The starting design is a nanobody set against a DUF982 domain-containing protein from Rhizobiaceae, which it grips mainly through its CDR1 and CDR3 loops. Every structure and outcome here comes from prediction, and no binding has been measured. Residues are numbered sequentially along each chain, not by an antibody scheme.

Target sequence: MLSVIWDNALAILLPGMPRAMEIKDPRNAMFVLAEKWPVTYGRAFQRALAFCAKAIEGKCSPSKARLAFLAAAREANVVVVR

Starting nanobody: QVQLVESGGGLVQAGGSLRLSCAASGSIFFIFSMGWYRQAPGKQRELVATIDSDGDTDYADSVKGRFTISRDNAKNTVYLQMNSLKPEDTAVYYCRHWLSLRSFELDYWGQGTQVTVSS

In CDR1, Ile28, Phe30 and Ile31 cover a largely nonpolar, helical surface formed by target Met30, Phe45, Gln46, Leu49 and Ala50. In CDR3, Leu99 meets target Met30, Leu101 lies on target Ala53, Ile56 and Glu57, and Phe104 sits among target Arg27, Met30, Phe31 and Ile56. Binder Arg102, Ser103 and Tyr108 supply hydrogen bonds. Each trial mutates the running best, initially this design.

Trial 1 puts leucine in place of Ile31 and methionine in place of Leu99, and the predicted interaction is essentially unaffected. Leu31 keeps target Leu49 but lets go of target Met30, which Met99 only grazes. Both residues remain hydrophobic, which may explain why the lost packing costs so little. The starting design stays the running best.

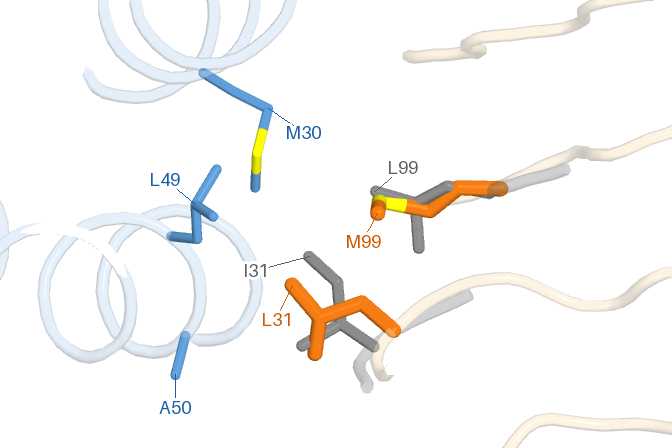
Binder Leu31 and Met99 near target Met30, Leu49 and Ala50, with old side chains gray, new ones orange and target residues blue. These views use one predicted model apiece and draw its polar contacts as dashes; a bond that most other predictions lack is treated as absent in the text.

In trial 2, with arginine in place of Ile31 and leucine in place of Phe104, the modelled interaction loses strength against the running best. The variant cannot be placed reliably, so its contacts are unknown. Arginine plausibly suits target Met30 and Leu49 poorly because of its charge, while leucine offers less surface than the ring it replaces.

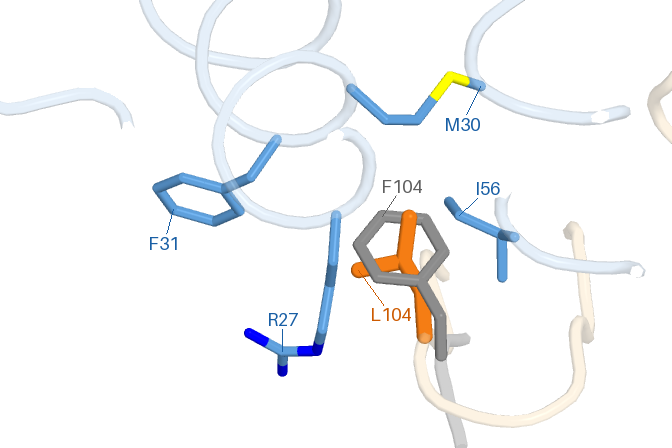
Leucine in place of binder Phe104, with target Arg27, Met30, Phe31 and Ile56.

Trial 3 has glutamine in place of Gly26 and glutamate in place of Phe104, and in simulations the variant is predicted to bind far less favorably than the running best. No dependable pose emerges. Gly26 only brushes target Thr40, so the likelier cause is a carboxylate among target Met30, Phe31 and Ile56, even with target Arg27 nearby.

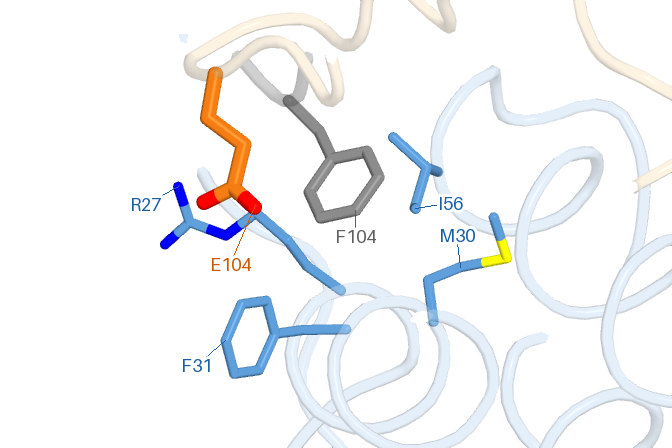
Glutamate in place of binder Phe104, with target Arg27, Met30, Phe31 and Ile56.

With valine in place of Ser27 and tyrosine in place of Phe30 in trial 4, predicted affinity turns out lower, and the binding mode is uncertain. In the running best, Ser27 lies lightly against target Thr40 and Phe45, and Phe30 rests on target Gln46 and Ala50. Valine removes a hydroxyl at one site and tyrosine adds one at the other, and either could unsettle CDR1.

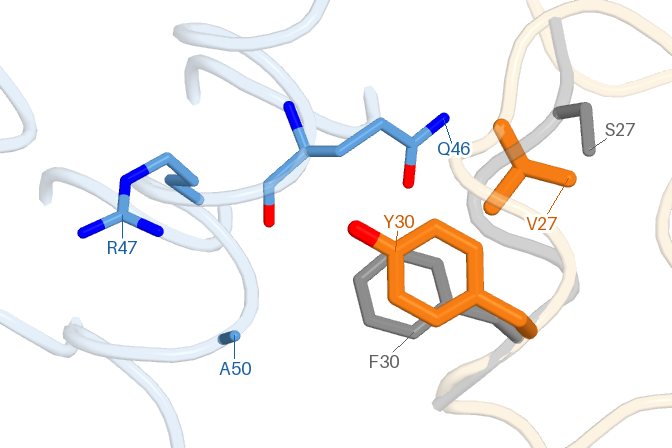
Binder Tyr30 and Val27, laid onto the earlier design's pose, with target Gln46, Arg47 and Ala50.

Once trial 5 puts tryptophan in place of Ile28 and phenylalanine in place of Arg102, the computed interaction is undermined and the pose becomes doubtful. Tryptophan may be too bulky for the space isoleucine fills against target Phe45 and Leu49. Phenylalanine also removes a positive charge beside target Glu57, along with the side chain that hydrogen-bonds to that residue's backbone.

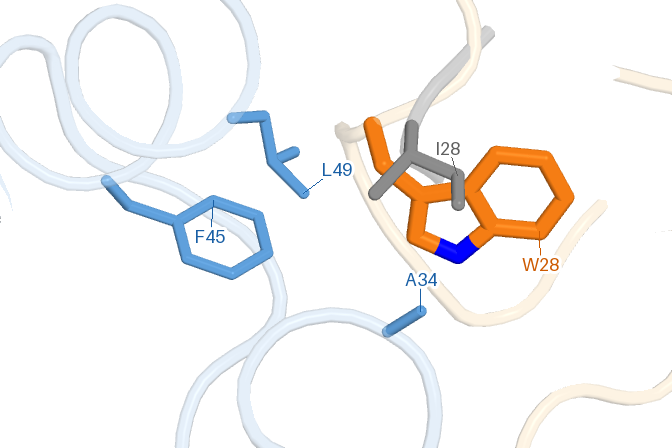
Tryptophan in place of binder Ile28, with target Ala34, Phe45 and Leu49.

As long as it carries the trial 6 mutations, tyrosine in place of Gly26 and valine in place of Phe104, the binder is expected to underperform the running best by a wide margin. Its position on the target is unresolved. Valine is probably too short to span target Met30, Phe31 and Ile56, although a ring near target Thr40 could also interfere.

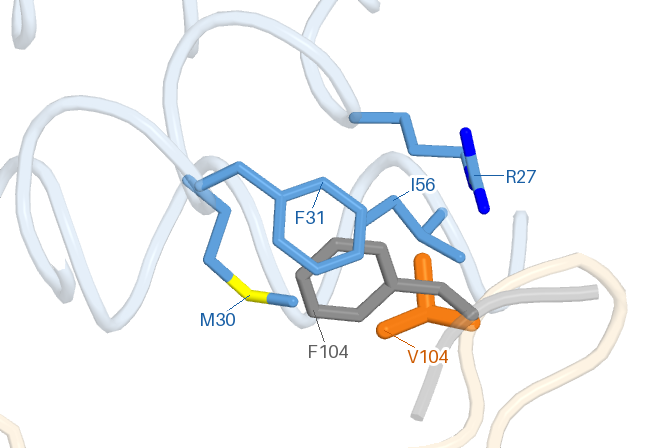
Valine in place of binder Phe104, with target Arg27, Met30, Phe31 and Ile56.

Trial 7 introduces lysine in place of Ser103 and methionine in place of Tyr108, and the predicted interaction suffers heavily, leaving no trustworthy pose. Ser103 hydrogen-bonds through its backbone to target Arg27, so lysine would bring like charges close together. Methionine cannot reproduce the hydrogen bond from the Tyr108 hydroxyl to target Glu35.

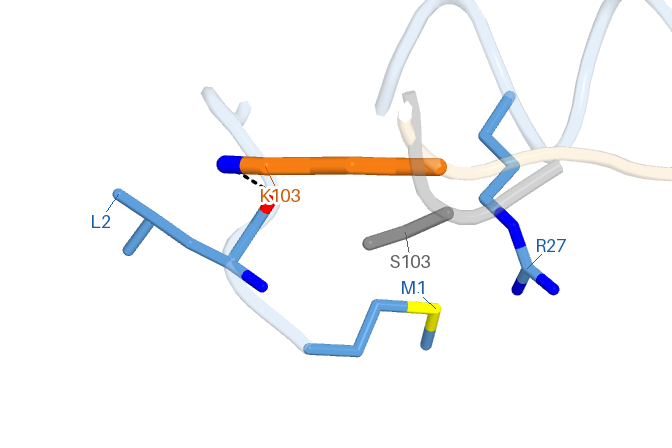
Lysine in place of binder Ser103, with target Met1, Leu2 and Arg27.

In trial 8, with glycine in place of Ile28 and tryptophan in place of Phe104, the modelled interaction loses much of its strength against the running best. The new contacts cannot be read with confidence. Glycine leaves no side chain to cover target Phe45 and Leu49, and the larger indole may not fit where phenylalanine does.

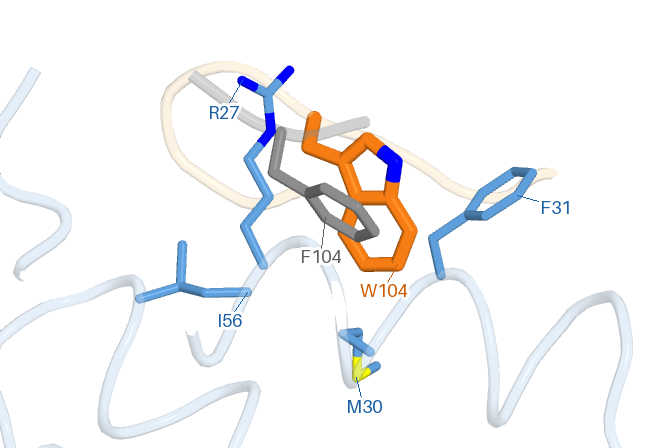
Tryptophan in place of binder Phe104, with target Arg27, Met30, Phe31 and Ile56.

Trial 9 combines tyrosine in place of Ser27 with tryptophan in place of Phe104, and the variant is predicted to bind far less favorably, again without a settled pose. Ile28 is intact this time, which adds to the suspicion of tryptophan. Tyrosine, however, may itself crowd target Thr40 and Phe45.

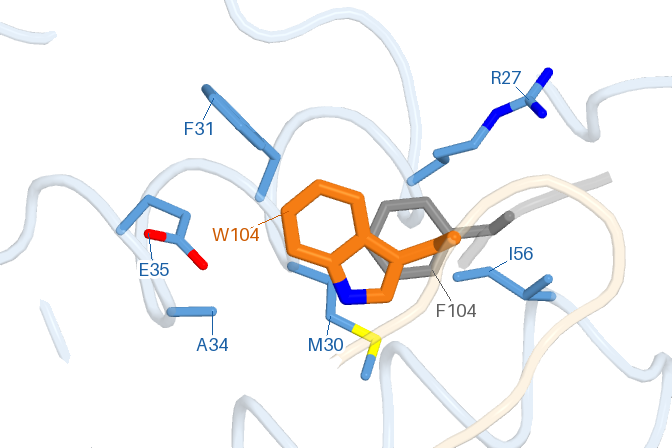
Tryptophan in place of binder Phe104, with target Arg27, Met30, Phe31, Ala34, Glu35 and Ile56.

Following methionine in place of Arg102 and tryptophan in place of Phe104 in trial 10, computed affinity is much lower and the placement unreliable. Methionine keeps a long side chain but offers target Glu57 no charge. Tryptophan has now fared badly with three different partners, suggesting that its site has little spare room, though it is never tested alone.

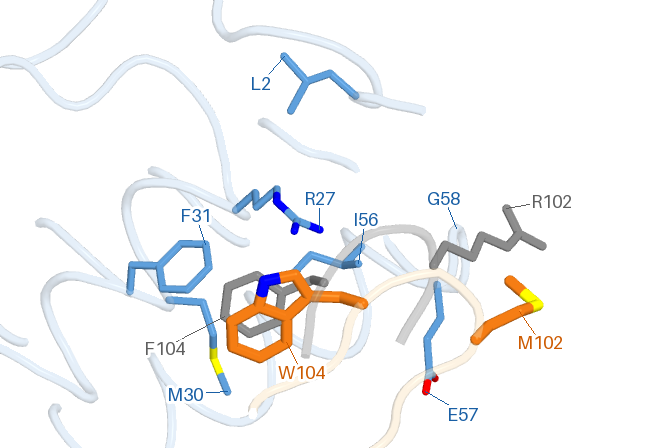
Binder Trp104 and Met102, with target Leu2, Arg27, Met30, Phe31, Ile56, Glu57 and Gly58.

Once trial 11 sets glutamate in place of Leu106 and phenylalanine in place of Tyr108, the predicted interaction is severely weakened, with no credible pose. Leu106 skims target Met30, Phe31, Ala34 and Glu35, a nonpolar and acidic neighborhood likely to disfavor glutamate. Phenylalanine keeps the ring of Tyr108 but lacks the hydroxyl that bonds to target Glu35.

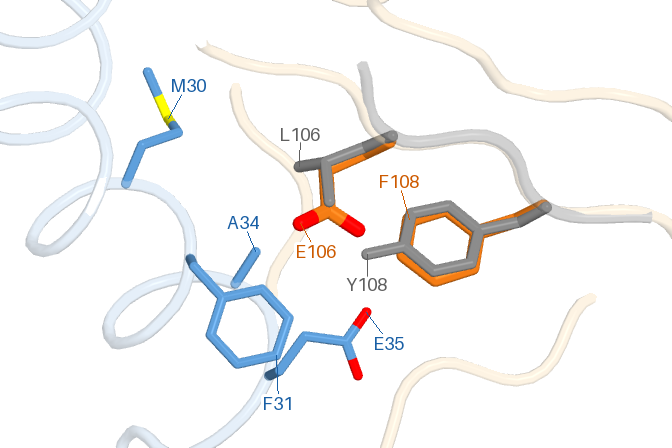
Binder Phe108 and Glu106, laid onto the earlier design's pose, with target Met30, Phe31, Ala34 and Glu35.

With serine in place of Gly26 and glycine in place of Ser103, the trial 12 binder is predicted to outbind the running best. Ser26 now rests against target Thr40, and the neighboring binder Ser27 gains hydrogen bonds to the Thr40 backbone, although Ile31 loses target Met30. Gly103 retains the backbone hydrogen bond to target Arg27, which needs no side chain. Firmer anchoring of CDR1 and greater backbone freedom in CDR3 are both plausible explanations, and the trial does not separate them. Both mutations are carried forward in the new running best.

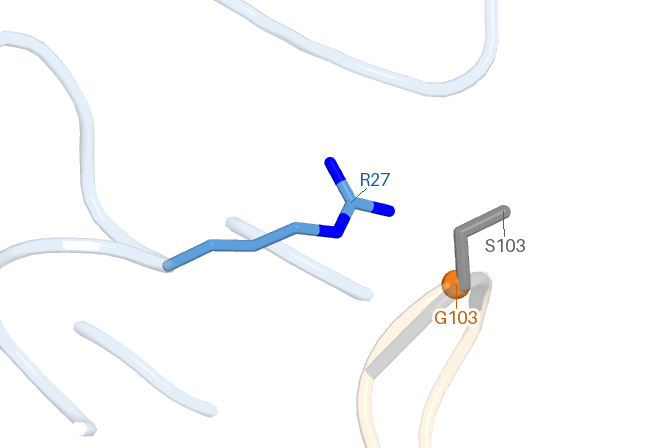
Glycine in place of binder Ser103, with target Arg27.

Trial 13 places arginine in place of Ser27 and phenylalanine in place of Tyr108, and the modelled interaction suffers greatly. Ser27 hydrogen-bonds to the backbone of target Thr40 and, through its own backbone, to target Gln46, whereas arginine makes only glancing contact with either. Phe108 loses the hydrogen bond to target Glu35 and most of the packing there. Polar anchors thus disappear from both loops, which probably accounts for the size of the drop.

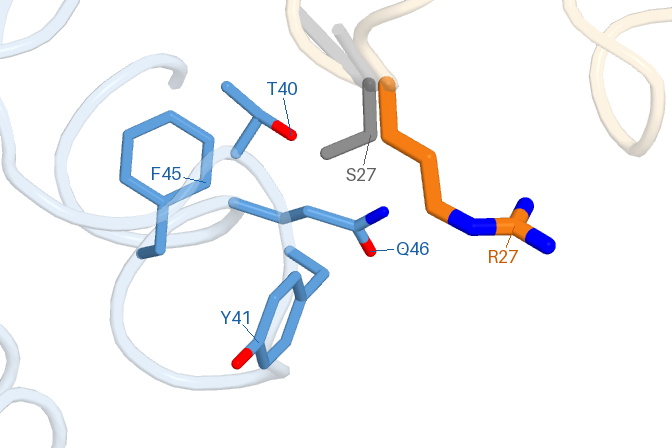
Arginine in place of binder Ser27, with target Thr40, Tyr41, Phe45 and Gln46.

In trial 14, with methionine in place of Ile31 and leucine in place of Arg102, the computed interaction loses strength against the running best. Met31 reaches target Met30 as well as Leu49, and binder Ser25 gains a backbone hydrogen bond to target Thr40. Leu102 keeps its backbone bond to target Arg27 but gives up both bonding and packing with target Glu57, a loss that appears to outweigh the gains.

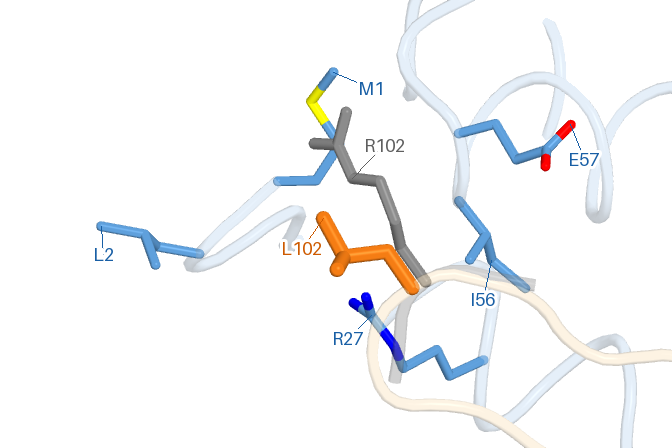
Leucine in place of binder Arg102, with target Met1, Leu2, Arg27, Ile56 and Glu57.

Trial 15 uses tyrosine in place of Phe30 and lysine in place of Arg102, and the variant is predicted to bind less favorably than the running best. Tyr30 keeps target Gln46 but loses target Leu49 and Ala50, perhaps because its hydroxyl shifts the ring off that nonpolar patch. Lys102 preserves the charge and the backbone bonds to target Arg27 and Glu57, yet no longer lies against Glu57. Both conservative mutations shed packing, and either may be responsible.

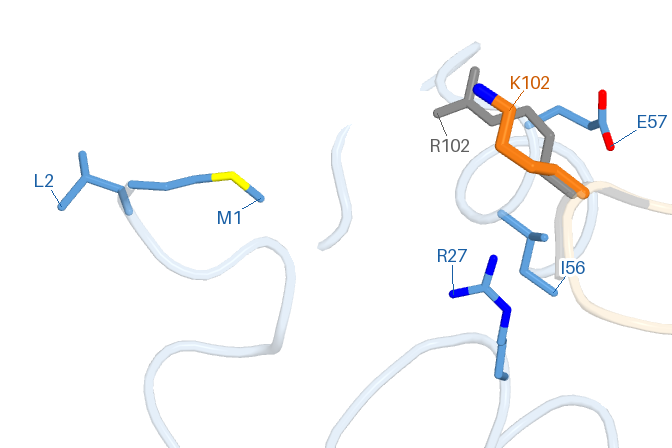
Lysine in place of binder Arg102, with target Met1, Leu2, Arg27, Ile56 and Glu57.

With lysine in place of Leu106 and asparagine in place of Tyr108 in trial 16, predicted affinity turns out far lower, and the pose is indeterminate. Leu106 makes only slight contact with target Ala34, so its contacts explain little. Asparagine can form hydrogen bonds but is probably too short to reach and cover target Glu35 as tyrosine does.

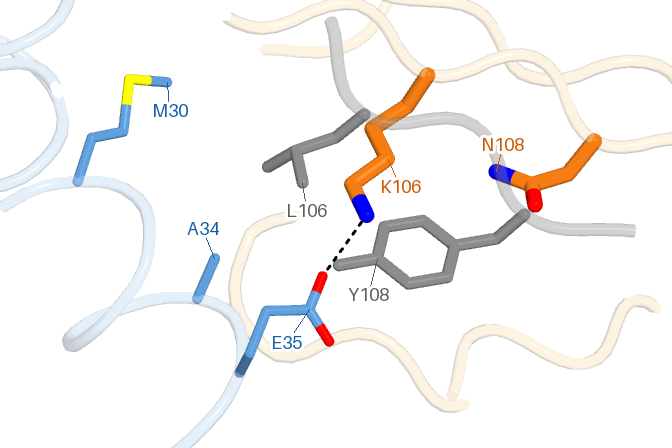
Binder Lys106 and Asn108, with target Met30, Ala34 and Glu35.

Once trial 17 puts alanine in place of Ser27 and serine in place of Phe104, the modelled interaction is badly undermined and no firm placement remains. Alanine lacks the hydroxyl that bonds to the backbone of target Thr40. Serine would leave the hydrophobic site at target Met30, Phe31 and Ile56 largely empty.

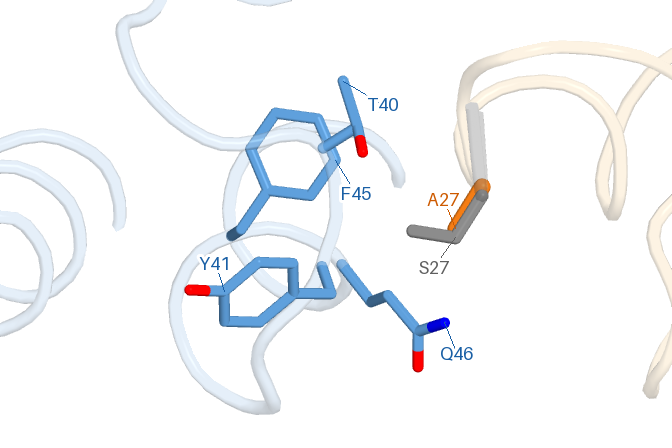
Alanine in place of binder Ser27, with target Thr40, Tyr41, Phe45 and Gln46.

With leucine in place of Ile31 and valine in place of the binder's Met34, the trial 18 design is expected to outbind the running best. Leu31 contacts target Met30 as well as Leu49. Binder Gln1 and Ser25 gain backbone hydrogen bonds to target Glu35 and Thr40, respectively, and Ser27 settles against target Gln46, while Ile28 loses target Phe45. Position 34 has no steady target contact before or after, so any effect is presumably indirect, through the shape of CDR1. Leucine at 31 brought no gain in trial 1, in a different setting, and cannot take the credit alone. Both mutations join the running best.

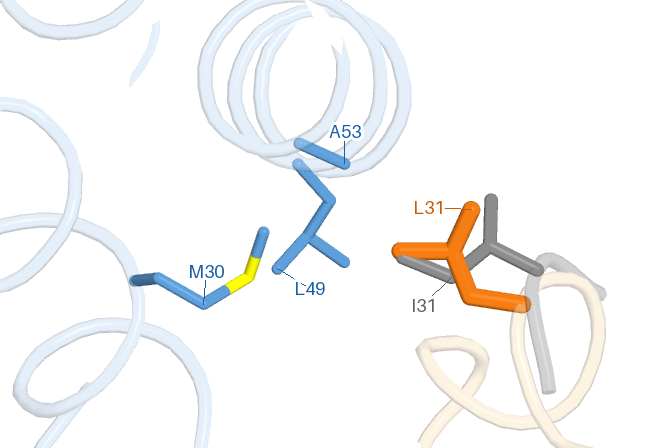
Leucine in place of binder Ile31, with target Met30, Leu49 and Ala53.

Trial 19 brings isoleucine in place of Arg102 and tyrosine in place of Phe104, and the predicted interaction suffers sharply, with the pose left in doubt. Arg102 lies against target Met1 and Glu57, and short, uncharged isoleucine is unlikely to do the same. Tyrosine adds a hydroxyl that the largely nonpolar site around position 104 may not accommodate.

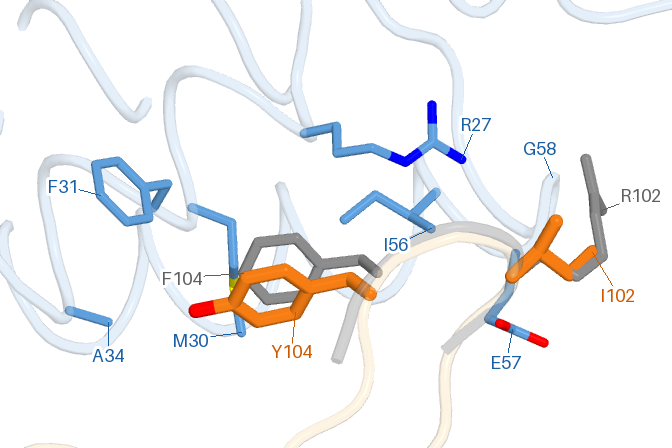
Binder Tyr104 and Ile102, with target Arg27, Met30, Phe31, Ala34, Ile56, Glu57 and Gly58.

The best design overall is that of trial 18, carrying Ser26, Leu31, Val34 and Gly103. It is predicted to bind far better than the starting design, and its interface is modelled with confidence.

Final nanobody: QVQLVESGGGLVQAGGSLRLSCAASSSIFFLFSVGWYRQAPGKQRELVATIDSDGDTDYADSVKGRFTISRDNAKNTVYLQMNSLKPEDTAVYYCRHWLSLRGFELDYWGQGTQVTVSS

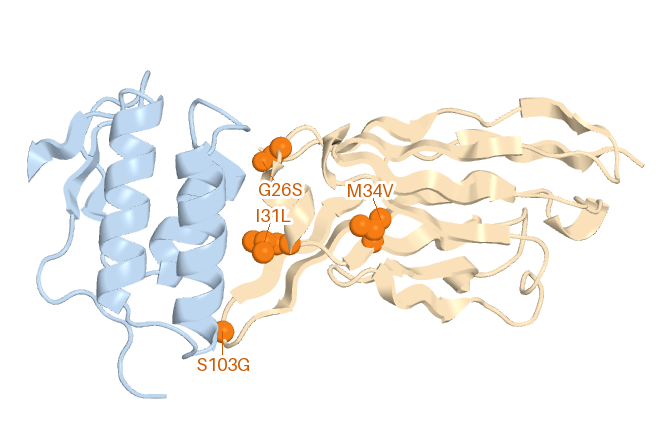
The whole final complex, with the target pale blue, the binder pale orange and the side chains that differ from the start as orange spheres.

The predictions favor a binder that covers the target's helical face with closely fitting hydrophobic side chains. Phe104 occupies the site formed by target Arg27, Met30, Phe31 and Ile56, with Leu101 alongside on target Ala53, Ile56 and Glu57. Ile28, Phe30 and Leu31 surround target Leu49, reaching target Ala34, Ala50 and Met30, respectively.

Around this core, they favor specific polar anchors: arginine at 102 against target Glu57, tyrosine at 108 bonded to target Glu35, and serine at 27 bonded to the backbone of target Thr40. Small residues suit positions 26 and 103, where serine rests on target Thr40 and glycine bonds to target Arg27. The framework contributes too, through Gln1, Ser25 and a hydrogen bond from Asn76 to target Tyr41.

Since mutations always come in pairs, the cautions are inferences. The predictions argue against replacing Phe104, even with another aromatic residue, and against giving up Arg102 or the hydroxyls of Ser27 and Tyr108. They also disfavor tyrosine at 30, very large or very small residues at 28, long side chains at 26, and charges at 31, 103 or 106.